Client: The target is a bacterial glutaredoxin family protein: MKEIVVYSSPTCPDCHALKEYLRAKGIKFTDRDIMDERWRNELEQKYGRLATPTIVIGSRVFVGFRENLKDIEEALK

The starting nanobody, numbered sequentially like the target, is: QVQLQESGGGLVQAGGSLRLSCTTSGFTSDDSSVSWFRQAPGEEREFVGAIVIASGYTDYADSVKGRFTISRDNAKNTFYLQMNSLKTEDTAVYYCAKANTIVLGGDPSDYKYWGQGTQVTVSS

Predicted starting complex, target first:
Amino acid sequence: MKEIVVYSSPTCPDCHALKEYLRAKGIKFTDRDIMDERWRNELEQKYGRLATPTIVIGSRVFVGFRENLKDIEEALK
Amino acid sequence: QVQLQESGGGLVQAGGSLRLSCTTSGFTSDDSSVSWFRQAPGEEREFVGAIVIASGYTDYADSVKGRFTISRDNAKNTFYLQMNSLKTEDTAVYYCAKANTIVLGGDPSDYKYWGQGTQVTVSS
């Protein structure tokens, strides 16, 4: 089972869309809200941007949900 | 079209150093990464290391940690693999690889774009 981590923010519509999509499919994920400085620093240091959502599925990392929808769907299979 | 071209391979004595280059062209996003792989005769492609383009974050296979370094040229779409303290077991064809997203794993099927490869031969 692939580990799924979501870096999100409270006011991010694309983040809400991603979480609703994952919940509707019954997919478990770890939510890392970047209001917490630890997750914000991790996101910036590792991926170079404070873009939300940033979605980690196994070894693959996607910046943005809607623009990567097809690739995310493929990665979740 | 995204294209990758490796260069800088050759023959080097054990203990020596060599720097490989990977030049990228075509549409690319800073929200991606470049990985290096190598393949010895009769073996599968082996992950060497990766660099996240936006952050410069690097990760390496245990077999090359402390000896190999990945970097980029900020003015160009060129990525380097600096190989130091070379061993005969480093002999392989070296490839750079890229996907449309960040990939930090050693599964070649996660990568969409590959260079043609450059031969590195380490003699004893």

Consultant: Every structure here is computed, and every effect on binding is a prediction drawn from those models rather than a measurement.

Client: The first step puts glutamine in place of the nanobody's Tyr57, a CDR2 residue resting against the target's Lys46. Should it go into affinity maturation?

Consultant: No; it is predicted to undermine binding severely. The nanobody no longer has a reliable position on the target. The tyrosine ring probably gives the lysine's long carbon chain a flat surface that glutamine lacks.

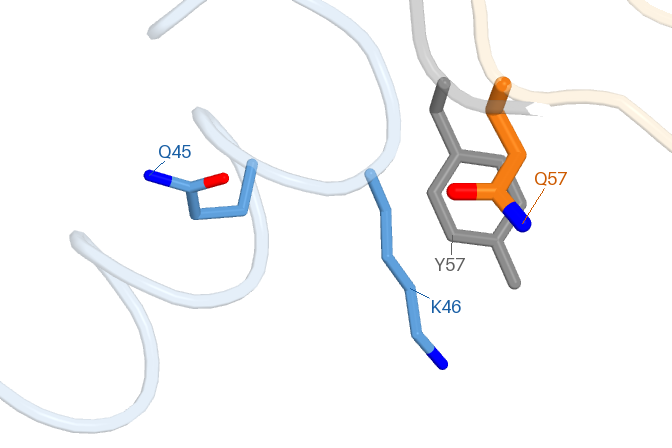
Glutamine in place of Tyr57 near the target's Gln45 and Lys46, with the old side chain gray, the new one orange and target residues blue. These views use one predicted model apiece and draw its polar contacts as dashes; the text goes by what most predictions agree on, which may be fewer bonds.

Client: Take threonine in place of Ser32 in CDR1, with isoleucine in place of Leu104 in CDR3. Ser32 has no steady target contact, while Leu104 makes a backbone-to-backbone hydrogen bond with the target's Ser59. Does the pair damage binding?

Consultant: It doesn't; predicted binding improves, and this becomes the baseline. Thr32 still has no steady partner, while Ile104 keeps the bond and adds another from its backbone to the target's Ser59. Branching close to the backbone may steady the loop, though either mutation could be responsible.

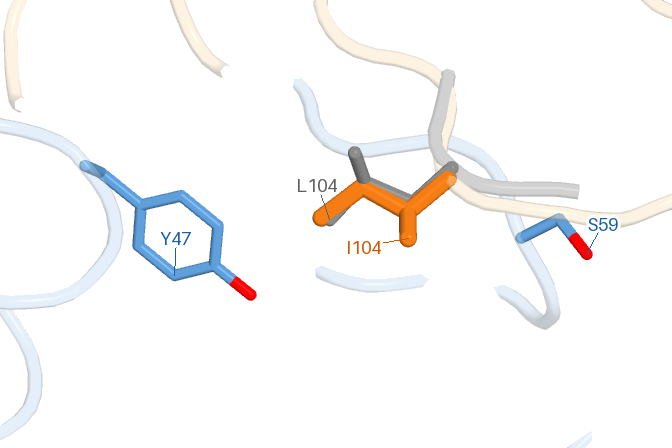
Isoleucine in place of Leu104, near the target's Tyr47 and Ser59.

Client: What is your estimate for arginine in place of Tyr57 and leucine in place of Val103 in CDR3? The old residues lie against the target's Lys46 and Ser59, respectively.

Consultant: They are expected to impair binding greatly. Arg57 still meets the target's Lys46, and Leu103 reaches its Ser59 and Arg60, but the nanobody's Ile104 loses its added hydrogen bond. A positive charge beside a lysine may be part of the cost.

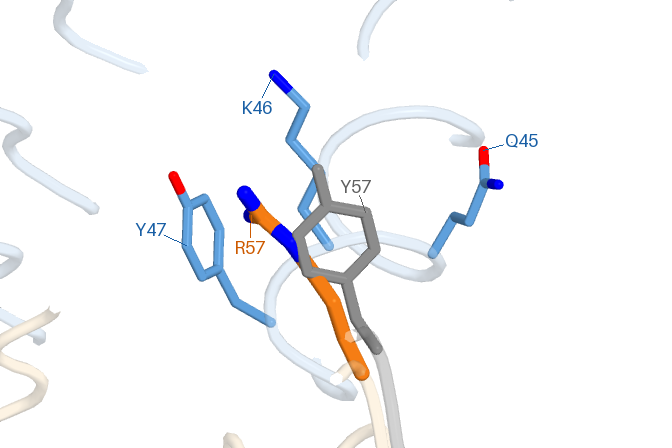
Arginine in place of Tyr57, near the target's Gln45, Lys46 and Tyr47.

Client: Asp110 in CDR3 forms a salt bridge with the target's Arg60. Should asparagine in place of Asp110 go forward?

Consultant: No; modelled binding falls sharply. Asn110 touches the arginine without a salt bridge. The nanobody's Asp31 also loses contact with the target's Val63, and its Ile104 loses the added bond. Asparagine is about the size of aspartate, so the negative charge is probably what matters.

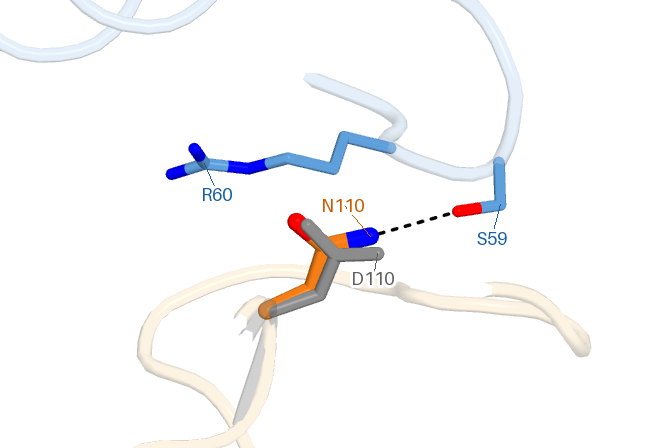
Asparagine in place of Asp110, near the target's Ser59 and Arg60.

Client: Next come serine in place of Ile53, a CDR2 residue with no steady target contact, and leucine in place of Ile104, which bonds twice to the target's Ser59. Do they damage binding?

Consultant: They do; predicted binding suffers. Ser53 gains no partner, and Leu104 keeps only the backbone-to-backbone bond. That fits a preference for isoleucine at 104, although the serine could also unsettle CDR2.

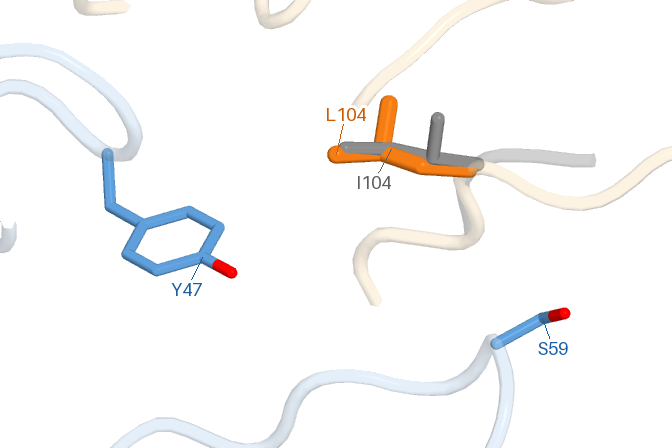
Leucine in place of Ile104, near the target's Tyr47 and Ser59.

Client: How would proline in place of both Tyr57 and Asp110 fare? These are the partners of the target's Lys46 and Arg60.

Consultant: It likely impairs binding badly, as the model finds no dependable complex. Both ring and charge are gone, and proline may distort the backbone too; those effects can't be separated here.

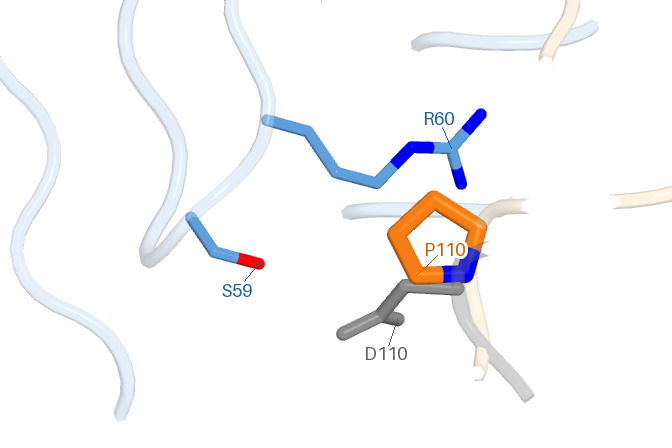
Proline in place of Asp110, near the target's Ser59 and Arg60.

Client: Asp31 in CDR1 touches the target's Val63 and forms a salt bridge with its Arg49, while Thr101 in CDR3 leans on its Phe62. Should we keep asparagine in place of Asp31 and glycine in place of Thr101?

Consultant: No; they are predicted to weaken binding. Asn31 retains only an uncharged contact with the arginine, Gly101 has no steady contact, and the nanobody's Ile102 comes away from the target's Tyr47. Glycine may loosen CDR3, but neither mutation is isolated.

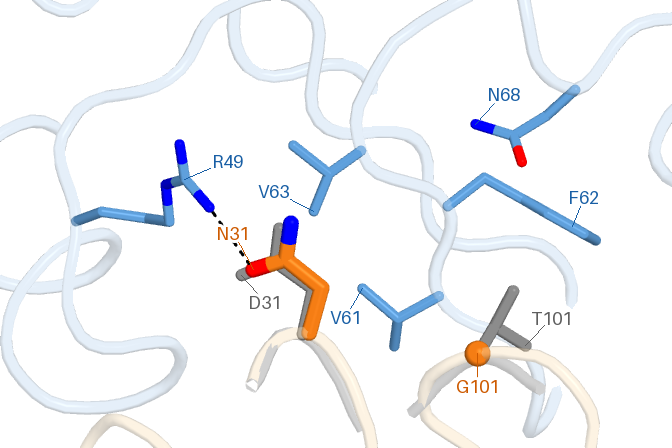
Asparagine in place of Asp31 and glycine in place of Thr101, with the target's Arg49, Val61, Phe62 and Val63.

Client: Assess isoleucine in place of Val52 with serine in place of Asp110. Val52 in CDR2 sits against the target's Tyr47, and Asp110 pairs with its Arg60.

Consultant: Computed binding suffers heavily, with no trustworthy placement of the nanobody. Losing the charge could be enough to explain that, so we learn little about isoleucine at 52.

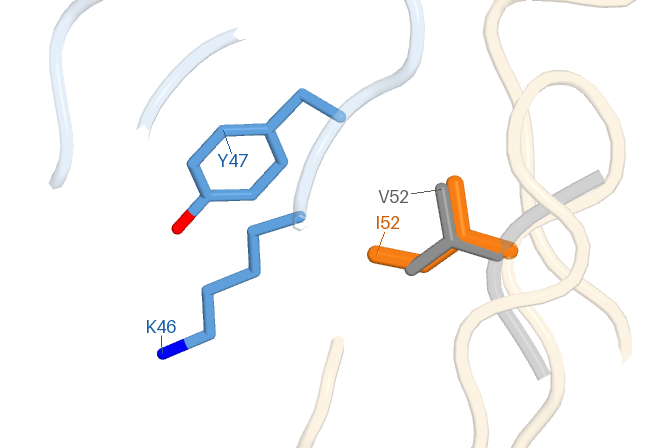
Isoleucine in place of Val52, near the target's Lys46 and Tyr47.

Client: What do you expect from serine in place of Asp31 and asparagine in place of Ile104? The aspartate meets the target's Arg49 and Val63, and the isoleucine bonds to its Ser59.

Consultant: A large predicted loss, with a complex too uncertain to read contacts from. The pair removes a charge and a branched hydrophobic side chain, and either might matter.

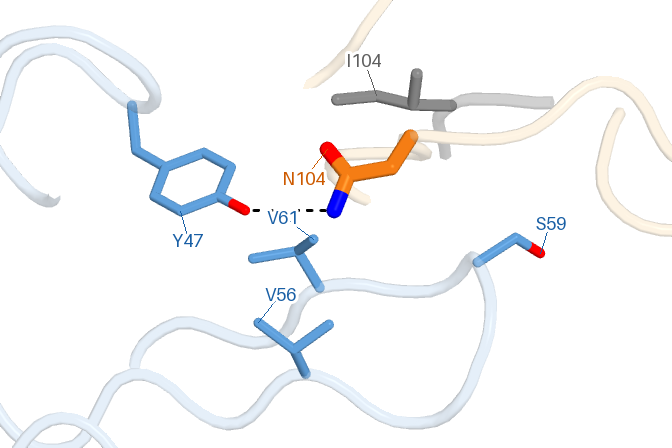
Asparagine in place of Ile104, with the target's Tyr47, Val56, Ser59 and Val61.

Client: Should glutamate in place of Tyr57, the ring against the target's Lys46, go into maturation?

Consultant: No; it is predicted to undermine binding severely, and no convincing complex forms. Glutamate could in principle pair with lysine, but an opposite charge apparently can't substitute for the tyrosine's broad surface.

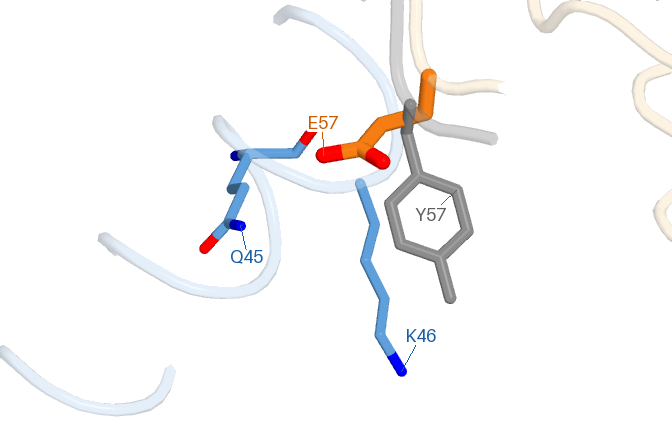
Glutamate in place of Tyr57, near the target's Gln45 and Lys46.

Client: Does leucine in place of Val52, together with asparagine in place of Asp110, damage binding? The old residues contact the target's Tyr47 and Arg60.

Consultant: It does; modelled binding drops steeply, and the nanobody's position becomes uncertain. Asn110 is already very costly alone, so the leucine's share is unknown.

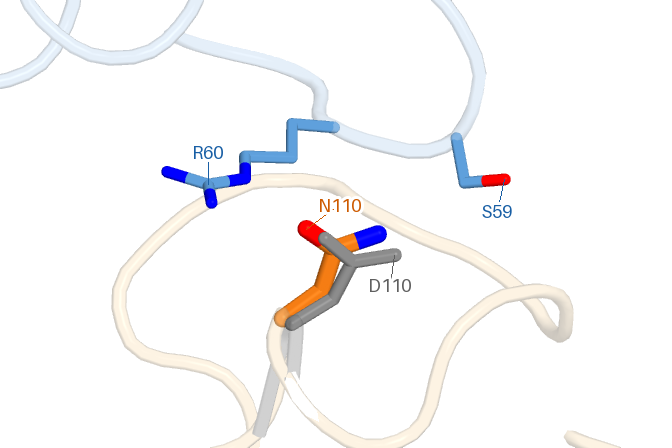
Asparagine in place of Asp110, laid onto the earlier design's pose beside the target's Ser59 and Arg60.

Client: Estimate the effect of valine in place of Ile104, whose backbone bonds to the target's Ser59.

Consultant: It is expected to impair binding greatly, leaving no reliable arrangement of the two proteins. Backbone bonds don't explain why one carbon matters so much. Valine branches like isoleucine, so side-chain bulk may also be needed to support the loop.

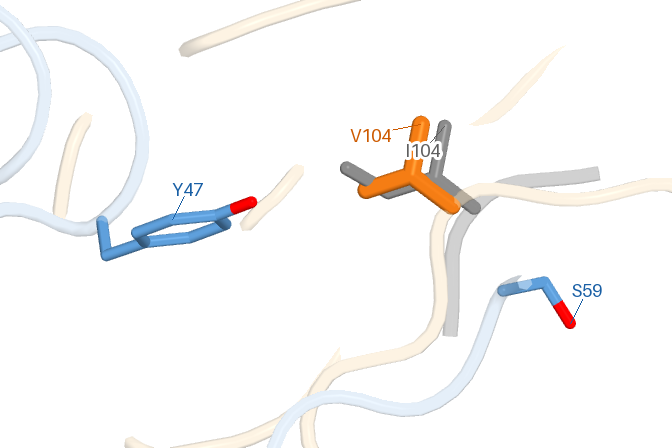
Valine in place of Ile104, near the target's Tyr47 and Ser59.

Client: Ala54 in CDR2 only grazes the target's Tyr47 and Gly48. Should leucine in place of Ala54 go forward?

Consultant: Yes; it is predicted to boost binding, and it joins the baseline. Leu54 settles against the target's Gly48 and Arg49. The longer hydrophobic side chain probably fills space over this loop, where glycine leaves room.

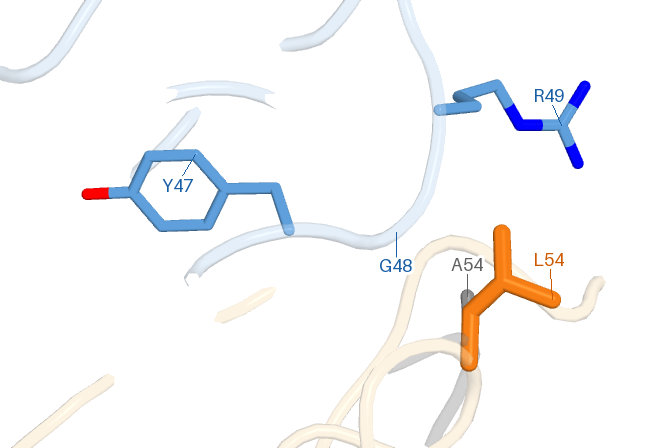
Leucine in place of Ala54, with the target's Tyr47, Gly48 and Arg49.

Client: Is phenylalanine in place of both Val52 and Tyr57 damaging? The valine lies by the target's Tyr47 and the tyrosine against its Lys46.

Consultant: It is; predicted binding suffers greatly, with no well-defined complex. Phe52 may be too bulky, or the hydroxyl of Tyr57 may matter along with its ring. This step can't distinguish the two.

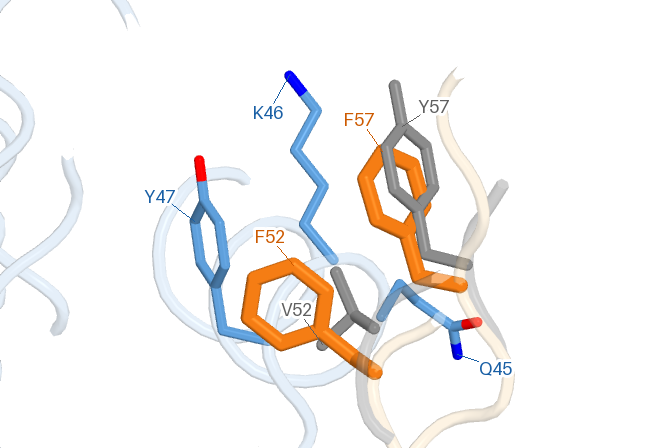
Phenylalanine in place of Val52 and Tyr57, near the target's Gln45, Lys46 and Tyr47.

Client: What about leucine in place of Asp31 and glycine in place of Ala99? Asp31 pairs with the target's Arg49 and touches its Val63; Ala99 in CDR3 has no steady target contact.

Consultant: Binding is expected to improve, so both enter the baseline. Leu31 lies against the same two target residues without the salt bridge. Gly99 has no steady contact, and the nanobody's Val52 loses touch with the target's Tyr47. Leucine may suit the greasy patch formed by the valine and the arginine's stem, though the glycine could contribute by reshaping CDR3.

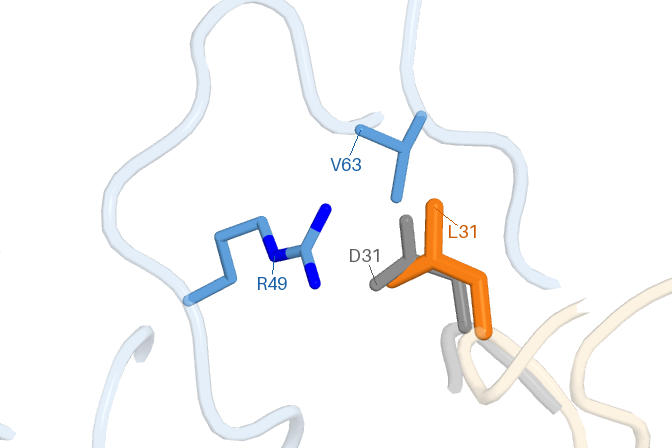
Leucine in place of Asp31, with the target's Arg49 and Val63.

Client: Should we keep glutamate in place of Pro108 and alanine in place of Lys112? Neither of these CDR3 residues steadily contacts the target.

Consultant: Yes; predicted binding rises, making this the baseline. The new residues also stay off the target, but the nanobody's Ser109 gains a backbone hydrogen bond to the target's Arg60. Removing proline may let the loop adjust, and a more negative CDR3 may suit that arginine.

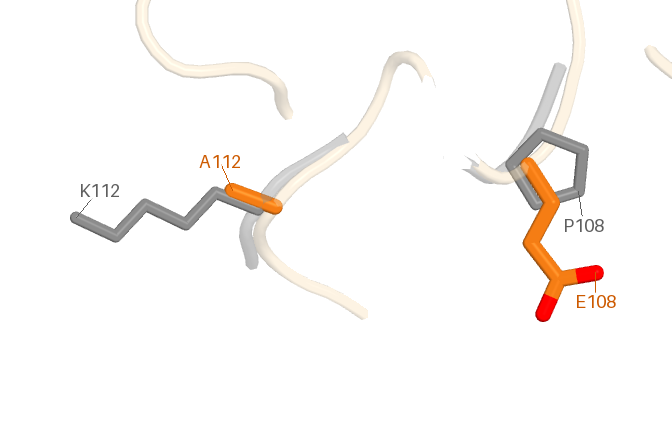
Glutamate in place of Pro108 and alanine in place of Lys112, with no target residue close enough to draw.

Client: Ser55 in CDR2 hydrogen-bonds to the backbone of the target's Lys46 and touches its Tyr47. Does lysine in place of Ser55 damage binding?

Consultant: It does; computed binding suffers badly. Lys55 gives up both interactions and meets the target's Gln45 and Gly48 instead. It is probably too long to sit where serine's hydroxyl reaches the end of the helix.

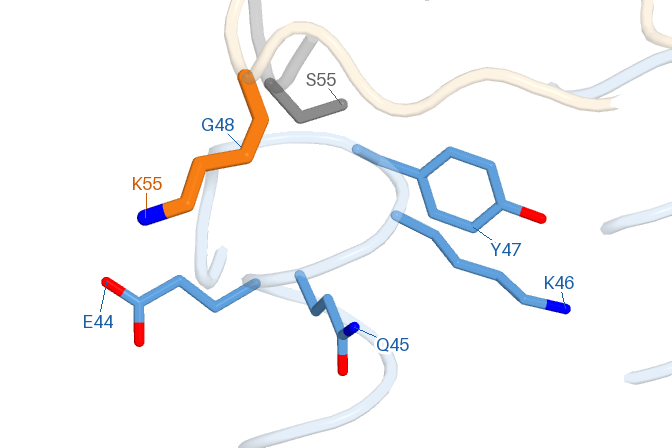
Lysine in place of Ser55, beside the target's Glu44 through Gly48.

Client: And your estimate for glutamine in place of Ser55, at that same contact with the target's Lys46 and Tyr47?

Consultant: It is predicted to impair binding greatly. Gln55 also shifts to the target's Gln45 and Gly48. Glutamine can donate hydrogen bonds, so serine's short reach seems to matter as well as its polarity.

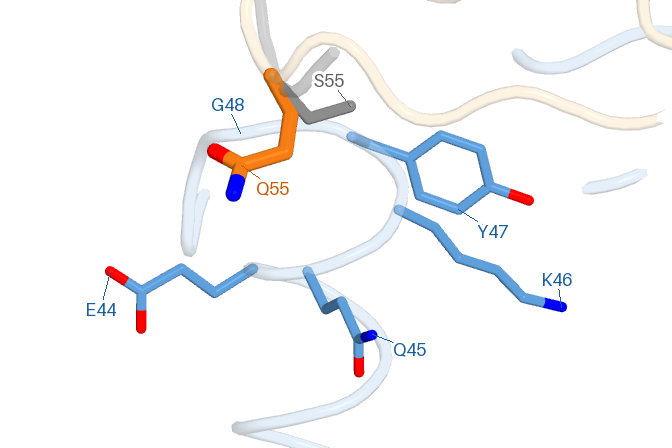
Glutamine in place of Ser55, beside the target's Glu44 through Gly48.

Client: Which design comes out best overall?

Consultant: The one carrying Leu31, Thr32, Leu54, Gly99, Ile104, Glu108 and Ala112. Its predicted binding is far better than the starting nanobody's, and its interface is modelled with confidence. Its sequence is: QVQLQESGGGLVQAGGSLRLSCTTSGFTSDLTSVSWFRQAPGEEREFVGAIVILSGYTDYADSVKGRFTISRDNAKNTFYLQMNSLKTEDTAVYYCAKGNTIVIGGDESDYAYWGQGTQVTVSS

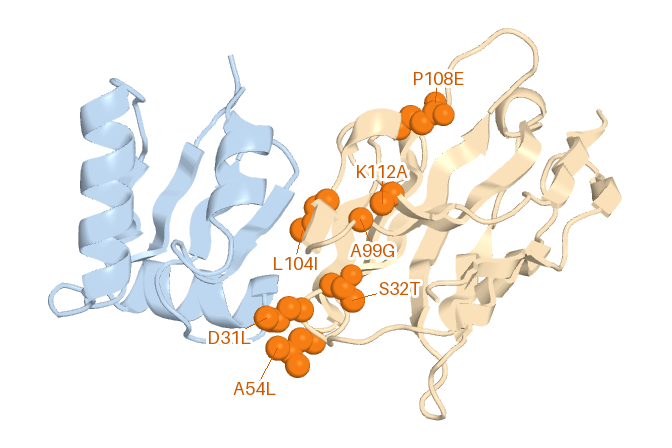
The whole final complex, with the target pale blue, the nanobody pale orange and side chains that differ from the start as orange spheres.

Client: So what does this target want from a binder?

Consultant: The predictions favor a CDR3 that runs along the target from Ser59 to Phe62. The nanobody's Thr101 and Ile102 hydrogen-bond to the backbone of the target's Val61 and rest on its Phe62 and Tyr47, respectively. The backbones of the nanobody's Ile104 and Gly106 bond to the target's Ser59, while Asp110 and the Ser109 backbone hold the target's Arg60. Isoleucine at 104 and a negative charge at 110 are the clearest preferences there.

In CDR2, they favor Tyr57 against the target's Lys46, a small hydroxyl side chain at 55 for that lysine's backbone, and leucine at 54 over the target's Gly48 and Arg49. In CDR1, hydrophobic Leu31 fits against the target's Arg49 and Val63, while the nanobody's Asp30 supplies a salt bridge to that arginine.

They argue against long side chains at 55, flexible polar or charged ones at 57, shortening 104 to valine and neutralizing 110. Larger residues at 52 and glycine at 101 are suspect, and Thr32, Gly99, Glu108 and Ala112 look worth keeping, but each of these appears only alongside another mutation.